Changes to a minibinder for deoxycytidine triphosphate deaminase

The target is deoxycytidine triphosphate deaminase from Alphaproteobacteria.

Target sequence: MMHGVLPDSALRAMIARGEIAAARPVTPEQIQPASLDLRLGEVAYRIRASFLAGRGQRVETKLSDFEMHRMRLSEGAVLEKGCVYLVPLMERLALPAGLTAVSNAKSSTGRLDLLTRVITDDGTEFDRIPEGYTGPLYAEICPRSFSVLVRPGMRLNQIRFRAGQAALSDPELKALHAAEPLVSGIGHGGAVIDHGLGFSVDLRPAEGDLVGYRAKPHAGVVDLDRIAHYPASDFWEEVRTREGRIILDPGAFYILVSREAVVIPPDFAAEMAPYLAMVGEFRVHYAGFFDPGFGHGAAGGEGSRGVLEVRCHEAPFVLEHGQVVGRLVYERMAGRPERLYGAGIASNYQGQGLKLAKHFRAG

Starting binder sequence: SIEERIEKVLKEKGLDDEEVIKDILRYIDDAGLGDSLKKFFEAMLKAADSFEEVKEVIKDFFGQLKNVSEEAFEKLMKKIDEL

Here is the predicted structure of the unmutated complex.
Amino acid sequence: MMHGVLPDSALRAMIARGEIAAARPVTPEQIQPASLDLRLGEVAYRIRASFLAGRGQRVETKLSDFEMHRMRLSEGAVLEKGCVYLVPLMERLALPAGLTAVSNAKSSTGRLDLLTRVITDDGTEFDRIPEGYTGPLYAEICPRSFSVLVRPGMRLNQIRFRAGQAALSDPELKALHAAEPLVSGIGHGGAVIDHGLGFSVDLRPAEGDLVGYRAKPHAGVVDLDRIAHYPASDFWEEVRTREGRIILDPGAFYILVSREAVVIPPDFAAEMAPYLAMVGEFRVHYAGFFDPGFGHGAAGGEGSRGVLEVRCHEAPFVLEHGQVVGRLVYERMAGRPERLYGAGIASNYQGQGLKLAKHFRAG
Amino acid sequence: SIEERIEKVLKEKGLDDEEVIKDILRYIDDAGLGDSLKKFFEAMLKAADSFEEVKEVIKDFFGQLKNVSEEAFEKLMKKIDEL
């Protein structure tokens, strides 16, 4: 196995060896080209505050100190906006030597401003699995824009495994771009490569003046099992501009779209690294794993634009067309995936353009 | 083919020993590399400005391959250093 991100076939082998185990057998639908979807277990704990276990400590020990109440998820339970919950996941790990792992929210989760992060025993960082980790996994969940109805088995998080170092340096990324154009829609010479591939905001759409959506502050509950069910206007305000700029309101959450149509070649994966603004006025919230084949020729040829999940922090901020708001870090795959992005129903964002989460319909 | 393009670039950059080129291509084939990685390797070779840089590209690229033993890697690097 080459150094790189583990593909779907390697994940199946890990499951067969018991390196990934679960309370209920892992299903084929959980296995993605470069990641594994993680499933909510049976119980949610409402906790007083977000926490990390820390070295030599167990999540369960701290849970006893911070639990306010618990809920069974079996008949559905509402996780309230602004509250923090801890949910044991169905999956657990016995990581072999030489593998590391990171997790992320799924993009459908991130598009709801549903903050979720994986924590572990001994863990000192969210979404980072300690080397050699053997033990359970937990999702910390904080709905920030909408209360949500959840059930056991729902997949809000995903995990990606790595053998060795896989990230491309800027010179390597420039070479890859020269060999296979990673950006279209702004021209090959327009790509910004500086600590990864630049992701900039489109506030000058080719048609009309719709540039994004802003989450409404007092919308109803979203049942995560409902697809194309909710009128978008009940939960989202349209954001429009003819000036190529918008003012982000403090505490507000926005769905925007990149200028760049990007390509992830089949032998590579990518992850969005948030642009670290020194002033901290806004953040691209990351649902940030990009699979091999995203935007690649089999899907219509010219790349796919990224949906940007932007939250404004404490002060209003002017966001202008073409402003870089994040970076894609490309990584080598440890082997070619059997499935590429867009090949199945697990791919939620095939195609281009501004798009809300799958739960909403026009109107 | 991408293999033919890689061979051409290696020769243009000063590596014209046919046995070494065959060993490089065999190593790539044994590793089971996809076309995107082969194109990436070609592009890195094209970007090299000297034969010493070509050697470094080969070393770095193949040093990341776990499909091939360290013995095979060391044998290849020894042959390249003798050029």
């Amino acid at each position: 196995m080459m150094h790189g991100v583990l593909p779907d076939s390697a994940l199946r082998a890990m499951i067969a060896r018991g390196e990934i185990a679960a309370a209920r057998p892992v299903t084929p639908e959980q296995i993605q080209p470069a990641s594994l979807d993680l499933r909510l277990g049976e119980v949610a704990y409402r906790i007083r505050a977000s926490f990390l276990a820390g070295r030599g400590q167990r999540v369960e020990t701290k849970l006893s100190d911070f639990e306010m109440h618990r809920m069974r998820l079996s008949e559905g339970a509402v996780l309230e906006k602004g509250c923090v919950y801890l949910v044991p996941l169905m999956e657990r790990l016995a990581l072999p030597a030489g593998l590391t792992a990171v997790s992320n929210a799924k993009s459908s989760t991130g598009r709801l401003d549903l903050l979720t992060r994986v924590i572990t025993d001994d863990g000192t960082e969210f979404d980072r699995i300690p080397e050699g980790y053997t033990g359970p996994l937990y999702a910390e969940i904080c709905p920030r824009s909408f209360s949500v109805l959840v059930r056991p088995g729902m997949r809000l998080n995903q995990i990606r495994f790595r053998a060795g170092q896989a990230a491309l340096s800027d010179p390597e990324l420039k070479a890859l771009h020269a060999a296979e154009p990673l950006v279209s829609g702004i021209g090959h010479g327009g790509a910004v490569i500086d600590h990864g591939l630049g992701f900039s905001v489109d506030l000058r759409p080719a048609e009309g003046d719709l540039v994004g959506y802003r989450a409404k502050p007092h919308a109803g509950v979203v049942d995560l099992d409902r697809i194309a069910h909710y009128p978008a206007s009940d939960f989202w305000e349209e954001v429009r501009t003819r000036e190529g700029r918008i003012i982000l309101d403090p505490g507000a959450f926005y769905i925007l779209v990149s200028r760049e149509a990007v390509v992830i070649p089949p032998d590579f994966a990518a992850e969005m690294a948030p642009y670290l603004a020194m002033v901290g006025e806004f953040r691209v919230h990351y649902a940030g794993f990009f699979d091999p084949g995203f935007g690649h020729g089999a899907a219509g040829g010219e790349g796919s634009r990224g949906v940007l999940e932007v939250r404004c922090h404490e002060a209003p901020f002017v966001l202008e067309h073409g402003q870089v708001v994040g970076r894609l870090v490309y990584e080598r795959m440890a082997g070619r995936p059997e499935r590429l992005y867009g090949a199945g129903i697990a791919s939620n964002y095939q195609g281009q353009g501004l798009k809300l989460a799958k739960h909403f319909r026009a109107g | 083919s991408i293999e033919e393009r890689i061979e051409k670039v290696l020769k243009e950059k000063g590596l014209d020993d046919e046995e070494v080129i065959k060993d490089i291509l065999r190593y790539i084939d044994d590793a089971g590399l996809g076309d995107s990685l082969k194109k990436f390797f070609e592009a890195m070779l094209k970007a090299a400005d000297s034969f010493e840089e070509v050697k470094e590209v080969i070393k770095d690229f193949f040093g990341q391959l776990k499909n091939v033993s360290e013995e095979a890697f060391e044998k290849l690097m020894k042959k390249i250093d003798e050029l």

Every structure and outcome described here is a model's prediction, and none comes from an experiment.

Q: The starting binder is the first incumbent, the design to beat. How does a mutant with F to S at position 40, in the binder's third helix, compare?

A: It is less likely to bind, by the model. Binder F40 rests against target L168, E172, L176 and F268, a largely hydrophobic patch. With S40, the model cannot place the binder with confidence. A small polar side chain probably leaves the patch uncovered. The incumbent stays.

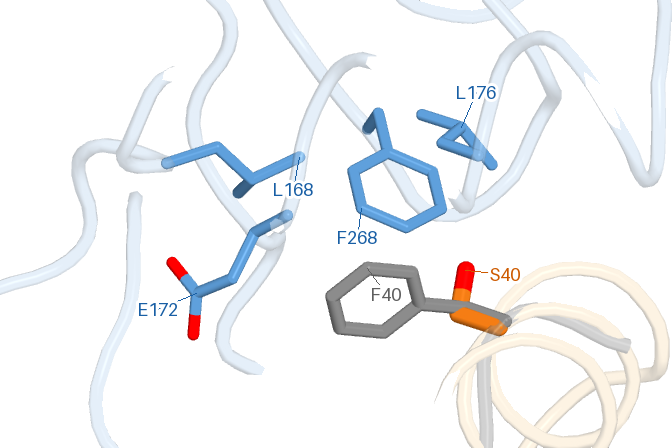
F to S at position 40, laid onto the incumbent's pose, with the old side chain in gray, the new one in orange and target L168, E172, L176 and F268 in blue. Only one of the repeated predictions is pictured each time, with dashes for its possible hydrogen bonds; the text goes by what most predictions agree on, which may be fewer bonds.

Q: What follows from K to G at position 66, in a binder loop?

A: The model finds this mutant about as likely to bind as the incumbent. Binder K66 lies against target M1, M2 and H3, whereas G66 only grazes M1 and H3. Binder L37 and L65 lose contact with target M2, and the hydrogen bond between the binder's backbone and that of target H3 shifts from Q64 to L65. The lost packing seems to matter little here. The change is not kept.

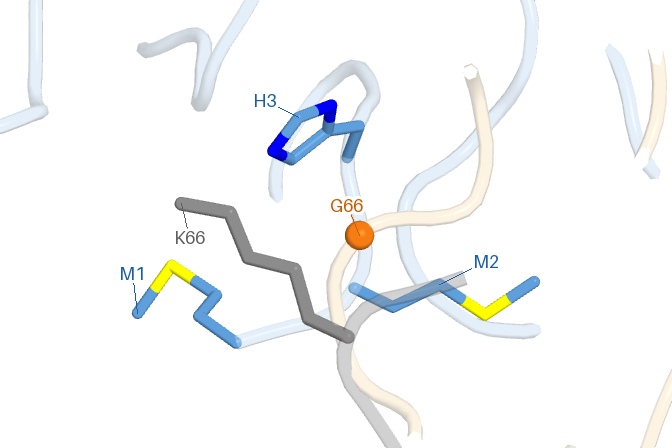
K to G at position 66, with target M1, M2 and H3.

Q: How does A to M at position 43, in the third helix, fare?

A: Binding becomes less likely, by the model. Binder A43 sits against A175 in a target helix, where two small side chains allow a close approach. The mutant has no reliable predicted placement, so crowding by the longer methionine is only a plausible explanation. A43 is retained.

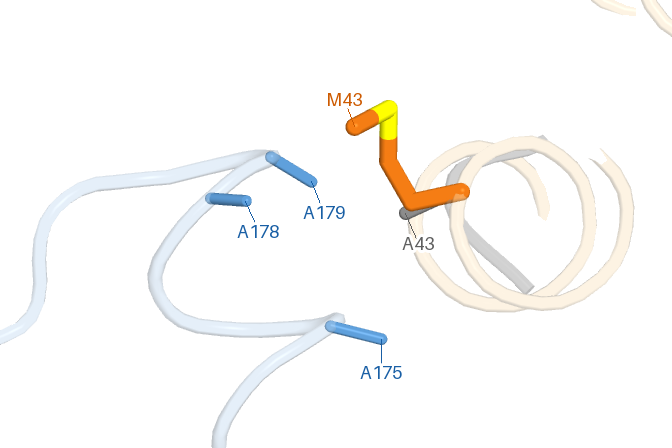
A to M at position 43, with target A175, A178 and A179.

Q: What about F to M at position 40?

A: This mutant is far more likely to bind, by the model. Binder M40 keeps the contacts with target L168, E172, L176 and F268 and also reaches A175, while binder M44 loses its own contact with that residue. Methionine is hydrophobic, unlike serine, and more flexible than phenylalanine, so it may follow the shape of the patch better than a rigid ring does. The mutant becomes the incumbent.

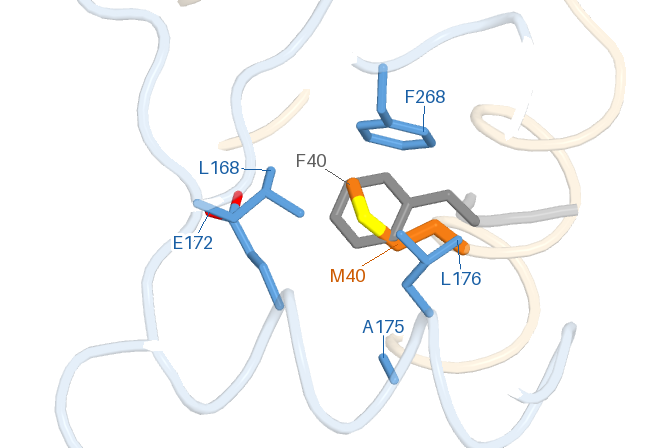
F to M at position 40, with target L168, E172, A175, L176 and F268.

Q: With M40 in place, what is the effect of L to A at position 37, in the third helix?

A: The model rates the mutant less likely to bind. Binder L37 nestles among target M2, D267, F268 and R332 and makes a backbone hydrogen bond to D267. A37 keeps only the hydrogen bond. Binder Q64 gains packing against target R332, but this apparently does not make up for the surface that leucine covers. L37 stays.

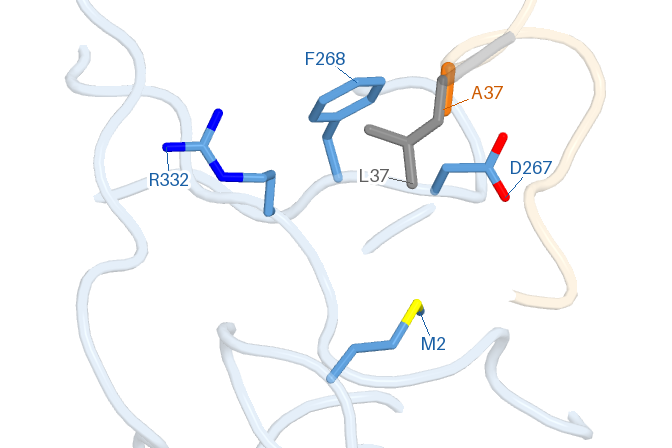
L to A at position 37, with target M2, D267, F268 and R332.

Q: How does M to Y at position 44, further along the same helix, compare?

A: By the model, it is far less likely to bind. In the incumbent, binder M44 lies against target E172. With Y44, the model settles on no trustworthy arrangement of the two proteins. A broad, stiff ring may not fit where a flexible chain does, although there are no dependable new contacts to confirm this. The incumbent stands.

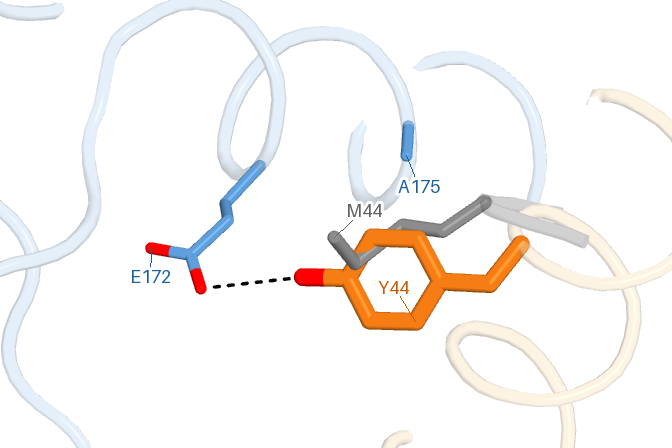
M to Y at position 44, with target E172 and A175.

Q: What happens with L to F at position 33, in the loop before the third helix?

A: The predicted likelihood of binding falls. Binder L33 and F33 both touch target M2. Elsewhere, binder Q64 gains packing against target R332, and the backbone of binder K66 loses a hydrogen bond to the backbone of target M1. The ring might disturb the start of the target chain, but the contacts give no firm explanation. L33 is kept.

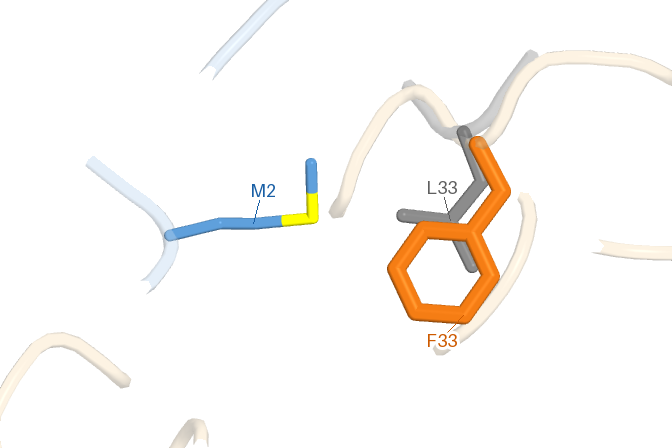
L to F at position 33, with target M2.

Q: How does K to G at position 66 fare on the incumbent that carries M40?

A: Here the mutant is more likely to bind, by the model. Binder K66 contacts target M1, M2 and H3 and shares a backbone hydrogen bond with M1, while G66 merely brushes M1 and H3. Binder L37 and L65 again lose target M2, and binder Q64 still bonds to target H3, though no longer backbone to backbone.

These contacts, mostly losses, do not explain the gain. Glycine may let the loop take a more relaxed shape. Since the same change is neutral alongside F40, its value appears to depend on the rest of the binder. The new incumbent carries M40 and G66.

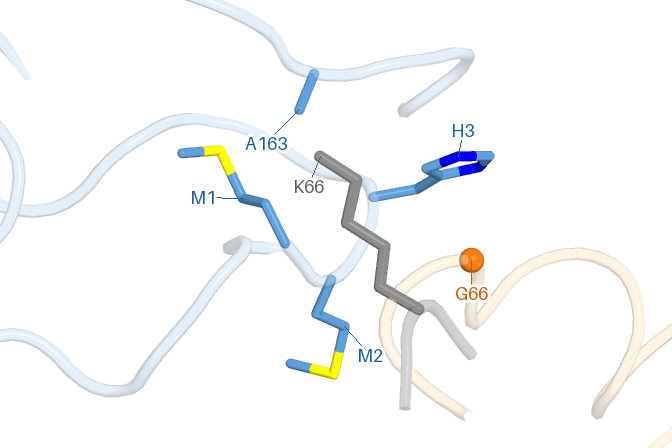
K to G at position 66, with target M1, M2, H3 and A163.

Q: What does M to G at position 40 do?

A: It makes binding far less likely, by the model. Binder M40 spans target L168, E172, A175, L176 and F268, and with G40 the binder's position becomes uncertain. Glycine has no side chain to cover the patch and also tends to destabilize helices. Together with the serine mutant, this suggests that the position needs a sizeable hydrophobic residue. M40 stays.

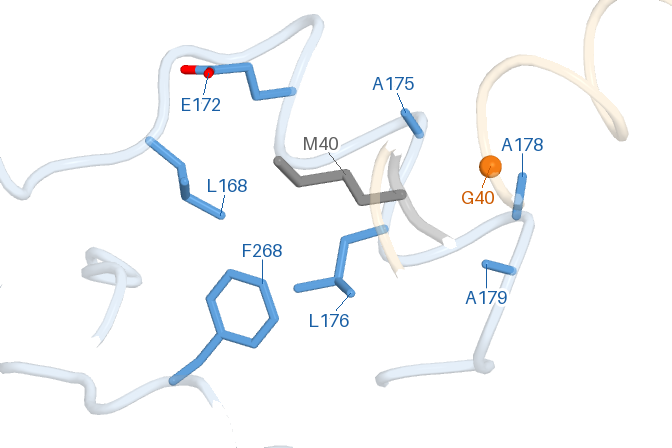
M to G at position 40, with target L168, E172, A175, L176 and F268 among the residues drawn.

Q: How does a mutant with K to W at position 39, in the third helix, compare?

A: The model judges it far less likely to bind. Binder K39 both lies along target E180 and forms a salt bridge with it. W39 still touches E180 but has no positive charge to pair with the carboxylate. The lost charge pairing is the likeliest cause, though tryptophan's bulk may contribute. The incumbent keeps K39.

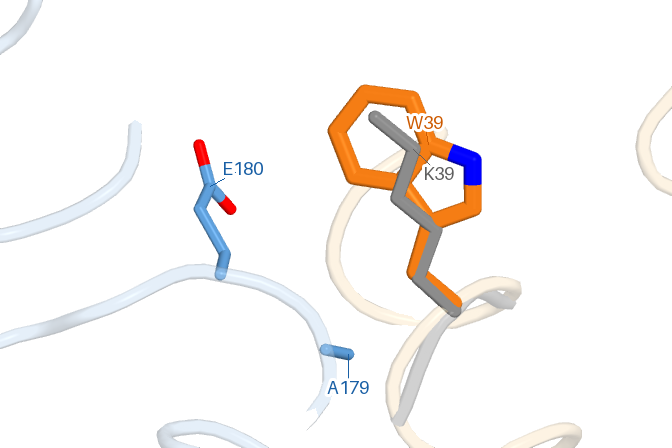
K to W at position 39, with target A179 and E180.

Q: What is the result of G to W at position 66?

A: The mutant is less likely to bind, by the model. Binder G66 has only faint contact with target M1 and H3, whereas W66 packs against M1. With M40 present, both lysine and tryptophan make more contact than glycine yet fare worse, which suggests that backbone freedom or small size matters more in this loop. G66 remains.

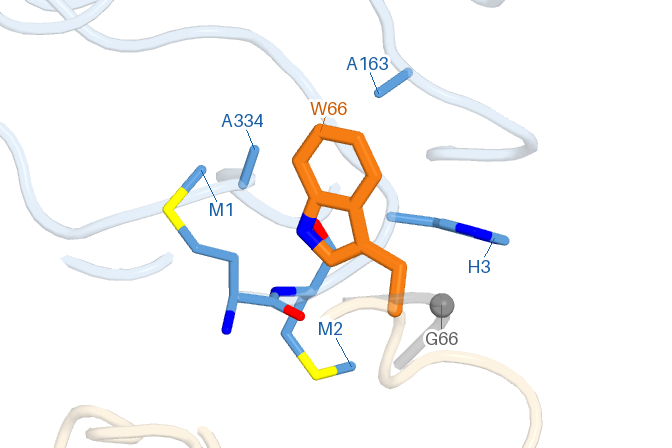
G to W at position 66, with target M1, M2, H3, A163 and A334.

Q: What about N to V at position 67, in the same loop?

A: The predicted chance of binding is essentially unchanged. Binder N67 skims target M1, and V67 rests on target M2 instead. Valine against methionine is a reasonable hydrophobic pairing, but it brings no evident advantage here. The incumbent keeps N67.

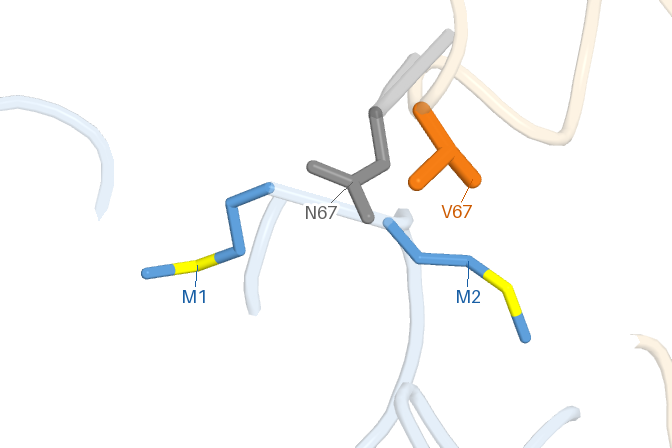
N to V at position 67, with target M1 and M2.

Q: How does D to E at position 35, early in the third helix, fare?

A: By the model, mutant and incumbent are about equally likely to bind. Binder D35 and E35 each make a backbone hydrogen bond to target D267. Lengthening the side chain while keeping its charge would be expected to leave such a bond alone. The change is not carried forward.

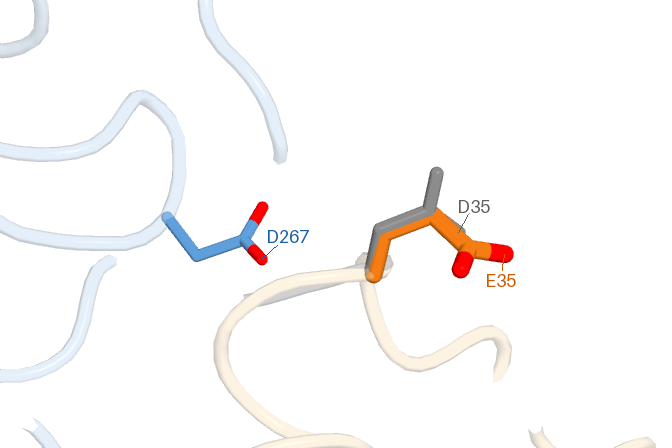
D to E at position 35, with target D267.

Q: What follows from A to M at position 47, at the other end of that helix?

A: The model finds this mutant more likely to bind. Binder A47 has no consistent contact with the target, but M47 reaches target A175. Elsewhere, binder Q64 loses a backbone hydrogen bond to target H3. The longer side chain probably extends the hydrophobic face formed by binder M40, A43 and M44. Methionine seems to have a gap to bridge here, unlike at position 43, where alanine already meets the target. The mutant becomes the incumbent.

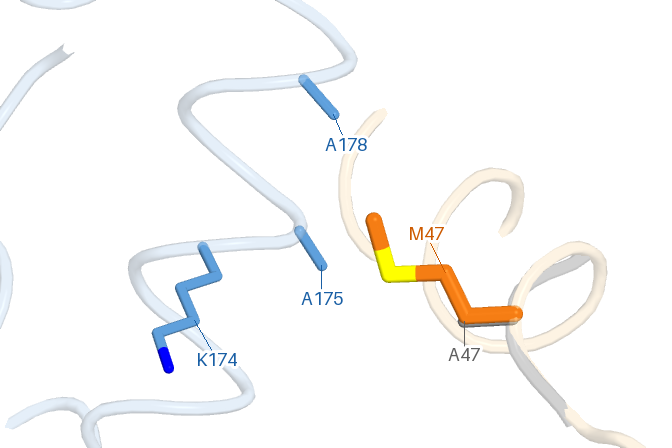
A to M at position 47, with target K174, A175 and A178.

That incumbent is the best design of the series and, by the model, is far more likely to bind than the starting binder. It carries F to M at position 40, A to M at position 47 and K to G at position 66, and its interface is predicted with confidence.

Final binder sequence: SIEERIEKVLKEKGLDDEEVIKDILRYIDDAGLGDSLKKMFEAMLKMADSFEEVKEVIKDFFGQLGNVSEEAFEKLMKKIDEL

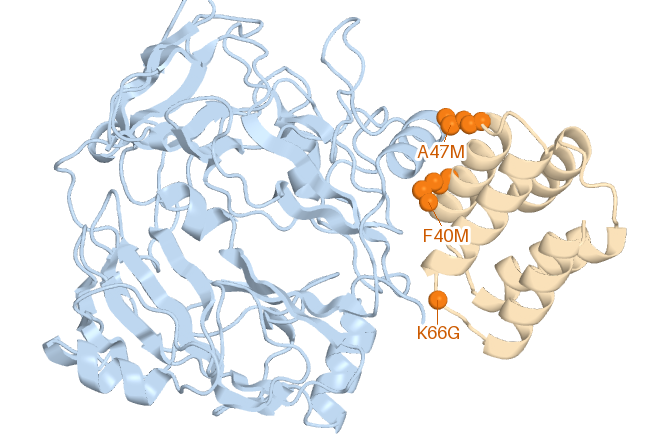
The whole final complex, with the target in pale blue, the binder in pale orange and the side chains that differ from the start as orange spheres.

For this target, the predictions favor a binder whose third helix presents a closely fitted hydrophobic face. Position 40 covers target L168, E172, A175, L176 and F268, and methionine is the best residue tried there. Along the same face, they favor a small alanine at 43 and flexible methionines at 44 and 47, all touching target A175 in the final design. Leucine is preferred to alanine at 37, where it meets target D267, F268 and R332.

Polar contacts border this face. The predictions favor a positive lysine at 39, paired with target E180. Binder residues 35 to 37 make backbone hydrogen bonds to target D267, and either acidic residue serves at 35. Binder S36, Q64 and L65 form hydrogen bonds with target E180, R332 and H3, respectively, though no mutant tests those positions. Near the start of the target chain, the model prefers binder L33 and G66 and accepts either asparagine or valine at 67.

The predictions argue against stripping away hydrophobic bulk at 37 or 40 and against trading the charge at 39 for tryptophan. They also disfavor the larger residues tried at 33, 43, 44 and 66. The one enlargement they reward is at 47, where the original side chain falls short of the target.